# Nanobody substitutions against proteic killer suppression protein

The target was proteic killer suppression protein, possibly a single domain of it. The site was a mostly helical surface mixing hydrophobic, polar and charged side chains.

Target sequence: MLVIFERDYLKELYDNGQASDKKHRFQPQIVRKYTRVIDLMNEVQNVQTLTQYGSLHYEKLHGDKAGLSSVRVNDQYRIEFREILKGEQTIAEVVSITELSNHYK

Starting nanobody (VHH, 113 residues): QVQLVESGGGLVQPGRSLRLSCAASGYTFRIFLMAWYRQAPGKQRELVASIATGFAPIYADSVKGRFTISRDNGKNTVYLQMNSLKPEDTAVYYCNVRGGGYWGQGTQVTVSS

This is the structural model for those sequences.
Amino acid sequence: MLVIFERDYLKELYDNGQASDKKHRFQPQIVRKYTRVIDLMNEVQNVQTLTQYGSLHYEKLHGDKAGLSSVRVNDQYRIEFREILKGEQTIAEVVSITELSNHYK
Amino acid sequence: QVQLVESGGGLVQPGRSLRLSCAASGYTFRIFLMAWYRQAPGKQRELVASIATGFAPIYADSVKGRFTISRDNGKNTVYLQMNSLKPEDTAVYYCNVRGGGYWGQGTQVTVSS
């Protein structure tokens, strides 16, 4: 499925293994897990297939993050993203990554 | 040119087993995820099983406990071991890589008395 990065650091983490921005320095283990989840997103056909991976703990977010979805990287971090529907689709085949977020805020 | 070749289909009685294989060749990229899909007449193509590096395999609910997907180390060959076959498993089985980017021509599996 198509993966879009909404912020430069998200693409840099995936392409280069680190971001140039000092605010987005993550431990190498987190970056490796992030990259592997992005690889999976690129290779599944749609979000419905993505949700079948139980270790990802897919969920739709609520409250001030309503309209976003998330999958888990580890106990501390998750990937937040938009599901983009085209035409009359009910299942997204495009996702837009918004943040690599710390669960503990 | 990427080519996927499925084999191992056939006609078998209910309760029997088949082993499907799919060999990928002609690629210039590392294959991360390989999957089996199936399509019965008049139905939509459905995911049967998927295997991806670093993730546990996933299965359709209808085949859990009966089917096992596996992949050779260092090769781009994926297998589907199909045990306790039922008439409802009758379909054309397709190998897939790269999220639907490349498909095999399919192998017919028919489960009938």

All structures and binding effects here were computed rather than measured, so they may be mistaken. Numbering is sequential along each chain, not an antibody scheme.

In the starting model, binder F32 in CDR1 lay against target D39, L40 and E43. Binder L33 also packed against E43, and both L33 and CDR3's G99 made backbone hydrogen bonds to it. In CDR2, F55 contacted target R36, V37, L40 and Y53, while I58 met target Q52 and Y53. Binder Y37 and S50 hydrogen-bonded to target Q45 and Y53, respectively.

Each variant was made from the incumbent, the best binder up to that point.

## 1. Valine at 55

Changing F to V at position 55 greatly reduced predicted binding. The ring had rested against target R36, V37, L40 and Y53, and without it no reliable pose emerged. Valine was probably too short to span that patch.

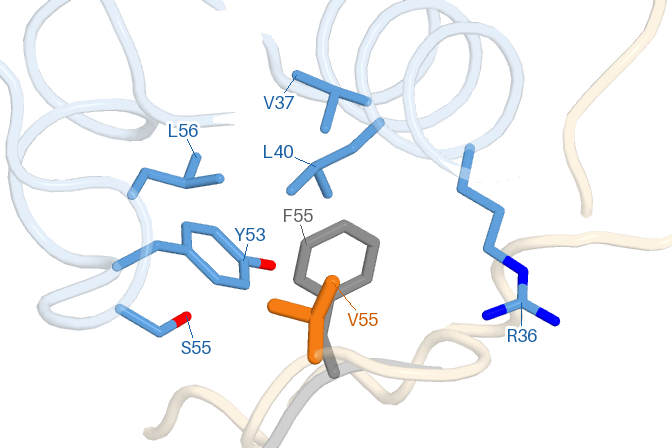
F to V at position 55, with the old side chain gray, the new one orange, and target residues including R36, V37, L40 and Y53 blue. Only one of the repeated predictions is pictured each time, with dashes for its possible hydrogen bonds; the text counts only contacts that most of the models share.

## 2. Tryptophan at 52

A to W at position 52 was predicted to be very harmful. Alanine had only grazed target L40 and Y53, and the variant could not be placed confidently. Light contact may not have meant room for an indole.

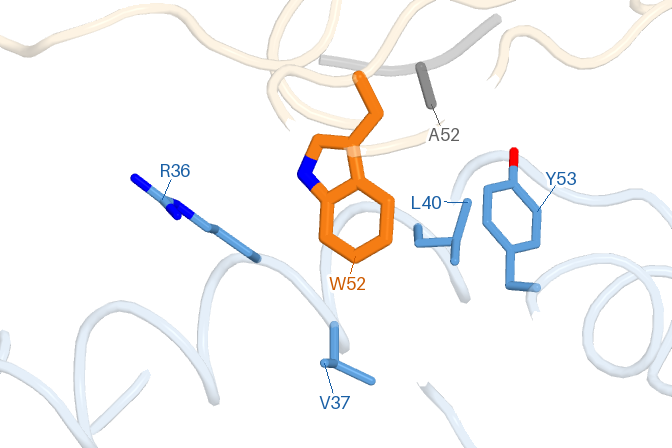
A to W at position 52, with target R36, V37, L40 and Y53.

## 3. Tyrosine at 52

With A to Y at position 52, the modelled interface deteriorated sharply. Alanine's slight contact with target L40 and Y53 again gave way to an uncertain pose, suggesting a space too tight for aromatic rings.

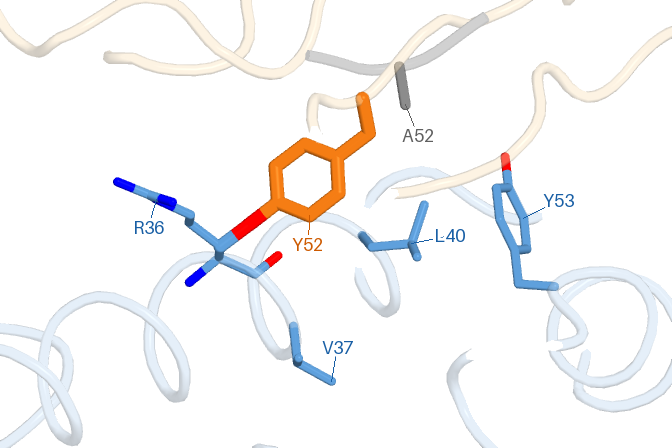
A to Y at position 52, beside target L40 and Y53.

## 4. Leucine at 55

Predicted binding fell steeply with F to L at position 55, and no dependable pose remained. Leucine kept the hydrophobic character, so the patch around target V37 and L40 seemed to need phenylalanine's size or flat face too.

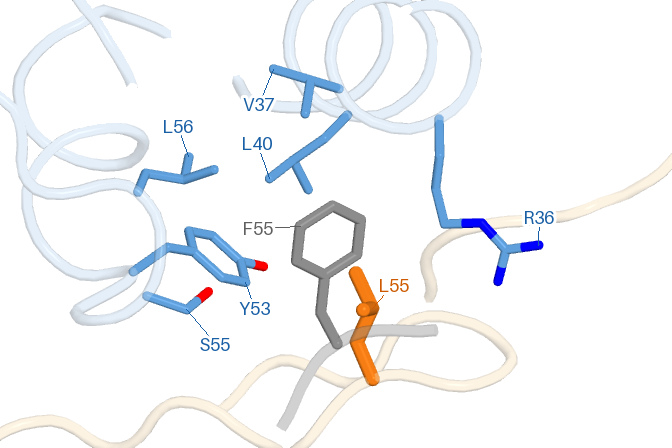
F to L at position 55, overlaid on the earlier pose, with target R36, V37, L40 and Y53.

## 5. Tryptophan at 58

The substitution of I to W at position 58 strongly reduced predicted binding. Isoleucine had fitted against target Q52 and Y53, whereas the variant had no convincing placement. The larger ring may have crowded those residues.

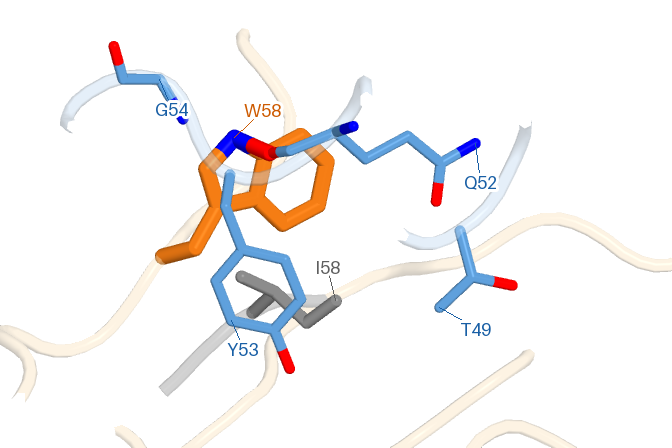
I to W at position 58, with target T49, Q52 and Y53.

## 6. Asparagine at 54

G to N at position 54 was predicted to be harmful. Glycine had just brushed target R36. With asparagine the pose became uncertain, leaving no contacts to explain the loss.

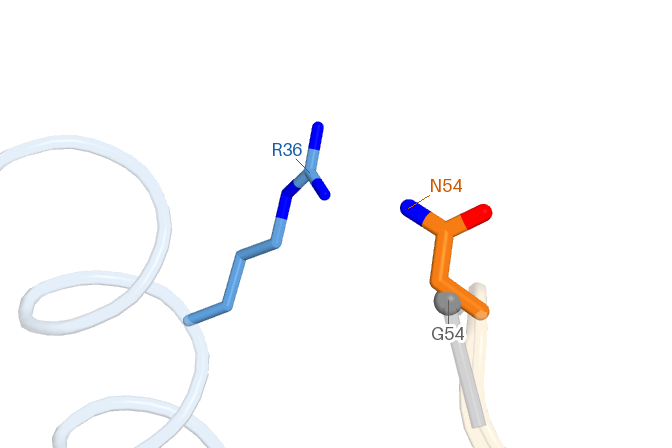
G to N at position 54, near target R36.

## 7. Arginine at 53

Predicted binding was essentially unchanged by T to R at position 53, and the incumbent stayed. Both side chains made only marginal contact with target R36, perhaps too little for the added positive charge to matter.

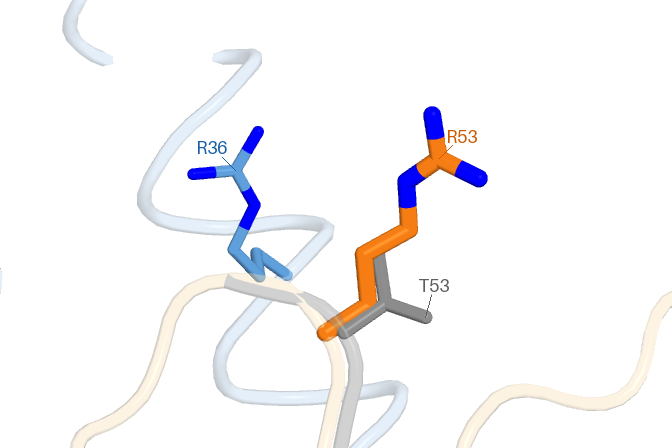
T to R at position 53, near target R36.

## 8. Serine at 55

The modelled interface deteriorated badly after F to S at position 55, with no trustworthy pose. Small, polar serine presumably could not replace the ring's packing against target R36, V37, L40 and Y53.

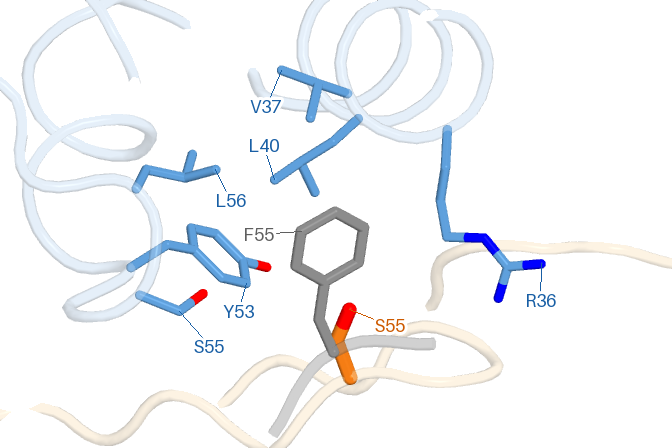
F to S at position 55, overlaid on the earlier pose, with target R36, V37, L40 and Y53.

## 9. Tryptophan at 99

Going from G to W at position 99 reduced predicted binding. Glycine's backbone had hydrogen-bonded to the backbone of target E43, but the variant's placement was unclear. Tryptophan may have been too bulky for so close an approach.

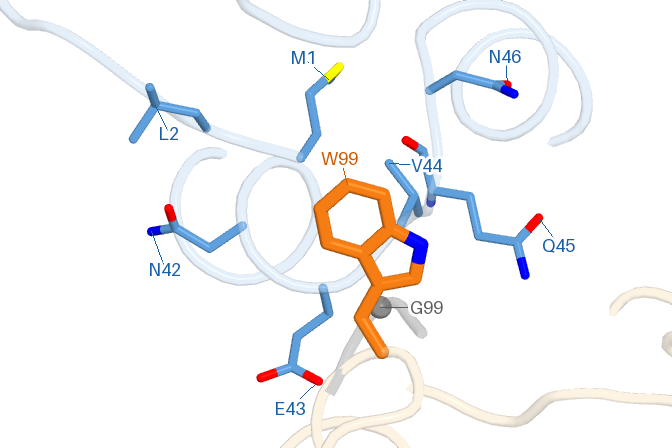
G to W at position 99, with target N42, E43, V44 and Q45.

## 10. Lysine at 33

L to K at position 33 was predicted to be highly harmful. Leucine had provided packing and a backbone hydrogen bond to target E43. Lysine might look like a natural partner for glutamate, yet it gave no reliable pose, possibly because this position needed nonpolar packing.

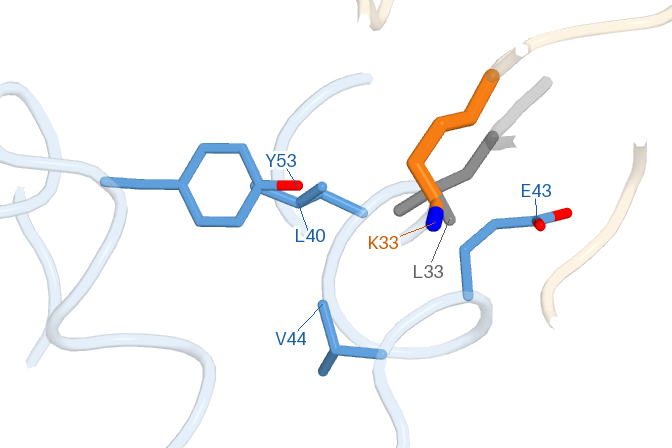
L to K at position 33, with target L40, E43, V44 and Y53.

## 11. Isoleucine at 53

T to I at position 53 was predicted to be roughly harmless, and was not kept. Threonine had skimmed target R36, while isoleucine made no consistent target contact, so this side chain apparently contributed little.

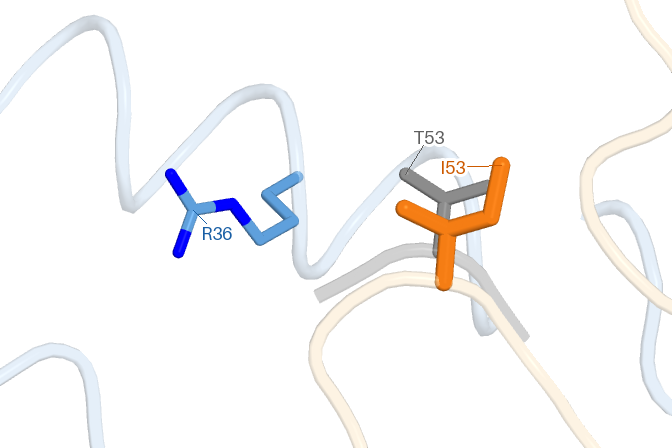
T to I at position 53, near target R36.

## 12. Proline at 99

Predicted binding improved with G to P at position 99, and this variant became the incumbent. Proline only grazed target E43, giving up glycine's backbone hydrogen bond, and binder L33 lost its bond and packing there too. In exchange, binder R98 gained packing and a salt bridge with E43. Proline restricts the backbone and may have held CDR3 in a shape that presented the arginine.

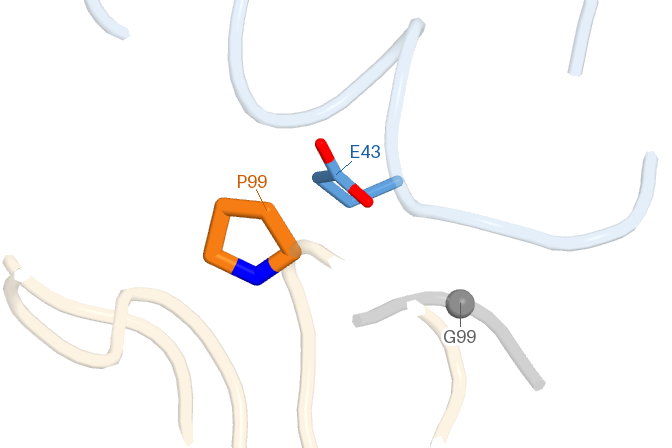
G to P at position 99, with the old binder overlaid on the new pose beside target E43.

## 13. Methionine at 98

R to M at position 98 greatly reduced predicted binding. Arginine had engaged target E43 through packing, a salt bridge and a hydrogen bond to its backbone. Methionine, long but neutral, left the pose unresolved, which suggested that the polar interactions mattered.

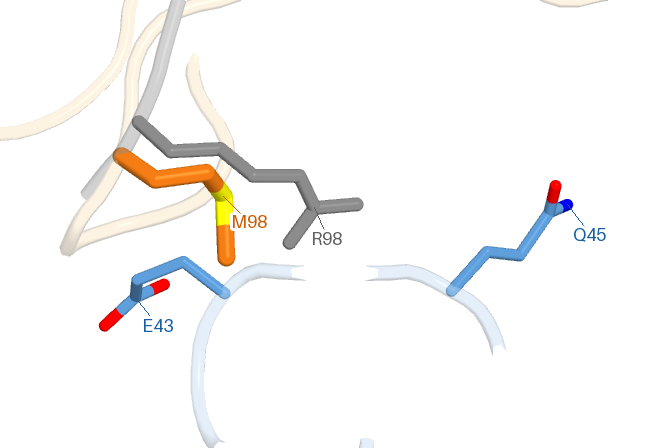
R to M at position 98, with target E43 and Q45.

## 14. Glutamate at 55

With F to E at position 55, the modelled interface deteriorated severely. The incumbent's ring reached target L56 as well as R36, V37, L40 and Y53, while the variant had no credible placement. Burying a carboxylate probably cost more than any attraction to R36 could repay.

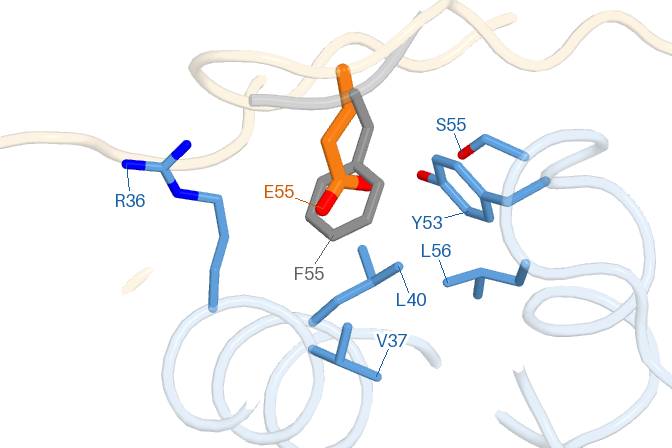
F to E at position 55, overlaid on the earlier pose, with target R36, L40, Y53 and L56.

## 15. Tyrosine at 54

G to Y at position 54 greatly improved predicted binding and joined P99 in the incumbent. Where glycine had hardly reached target R36, tyrosine packed against it. Aromatic rings suit arginine's flat, charged end and its aliphatic stem, a plausible source of the gain.

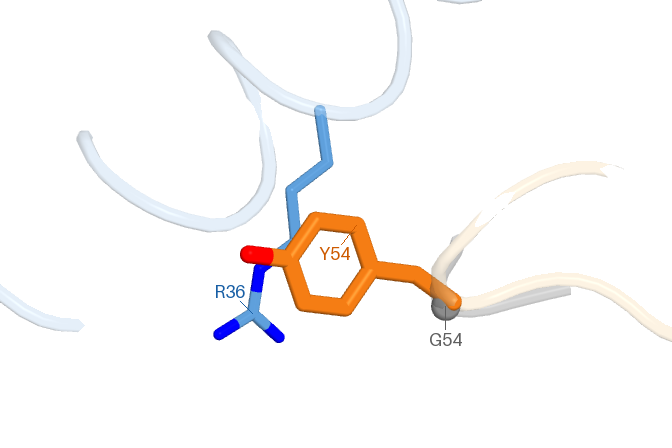
G to Y at position 54, near target R36.

## 16. Serine at 54

Y to S at position 54 was predicted to be very harmful, so tyrosine stayed. Packing against target R36 dwindled to a faint touch. Serine also carries a hydroxyl, which pointed to tyrosine's ring and reach as the useful features.

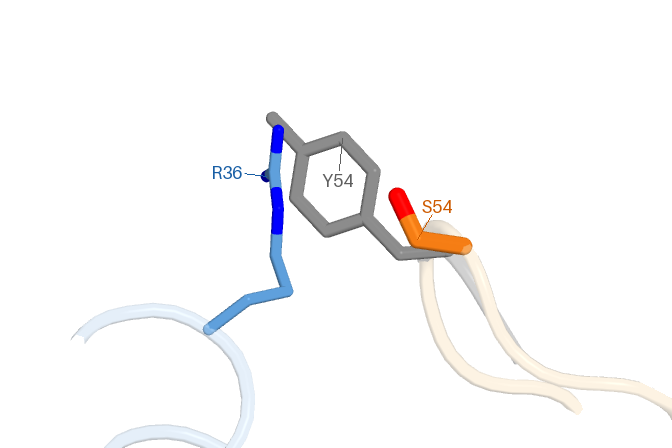
Y to S at position 54, near target R36.

## 17. Histidine at 32

Predicted binding was much reduced by F to H at position 32. Histidine kept the packing against target E43 and added a hydrogen bond to it, but lost D39 and L40. Binder L33 regained packing with E43 and binder S50 bonded to target Y53, while binder R98 lost its salt bridge. Histidine may have competed with that arginine for E43.

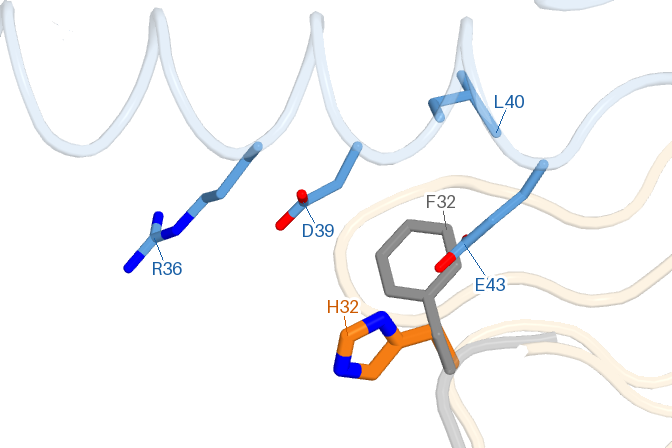
F to H at position 32, with target R36, D39, L40 and E43.

## 18. Isoleucine at 32

The modelled interface improved with F to I at position 32, which was carried forward. Isoleucine lost target L40 but still lay against D39 and E43, and binder L33 regained packing with E43. Histidine had also restored that L33 contact, so isoleucine's edge over it more likely came from keeping D39 and sparing the R98 salt bridge.

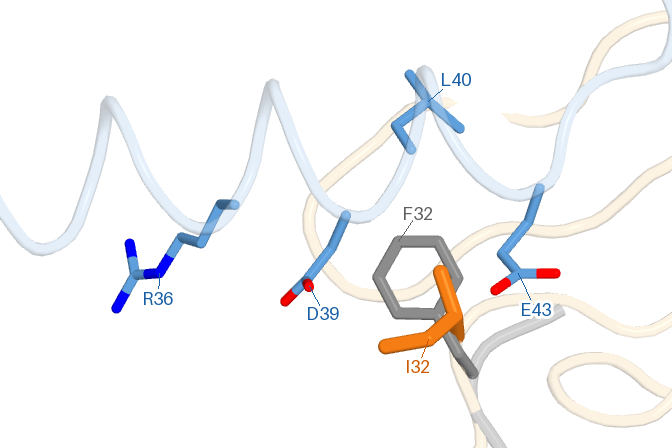
F to I at position 32, with target R36, D39, L40 and E43.

## The final design and what the predictions favored

The best design combined F to I at position 32, G to Y at position 54 and G to P at position 99. Its interface was confidently modelled, and its predicted binding was greatly improved over the start.

Final sequence: QVQLVESGGGLVQPGRSLRLSCAASGYTFRIILMAWYRQAPGKQRELVASIATYFAPIYADSVKGRFTISRDNGKNTVYLQMNSLKPEDTAVYYCNVRPGGYWGQGTQVTVSS

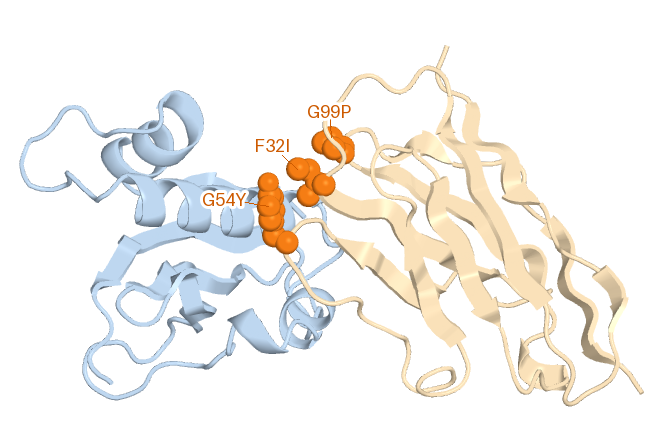
The final complex, with the target pale blue, the binder pale orange and side chains that differ from the start as orange spheres.

The predictions favored aromatic packing from CDR2. Binder F55 covered target R36, V37, L40, Y53 and L56, and valine, leucine, serine and glutamate were all poor replacements. Binder Y54 added a ring against target R36, where glycine, asparagine and serine did worse, and binder I58 supplied aliphatic contact with target Q52 and Y53.

Around target E43, they favored a positive charge from binder R98, with P99 beside it and nonpolar packing from I32 and L33. Binder R30 formed a salt bridge with target D39 in the final model, although no variant tested its value.

Binder position 53 tolerated both substitutions tried. The predictions argued against large aromatics at binder positions 52, 58 and 99, against removing the charge at 98, and against histidine at 32 or lysine at 33, however well those side chains might seem to complement a nearby glutamate.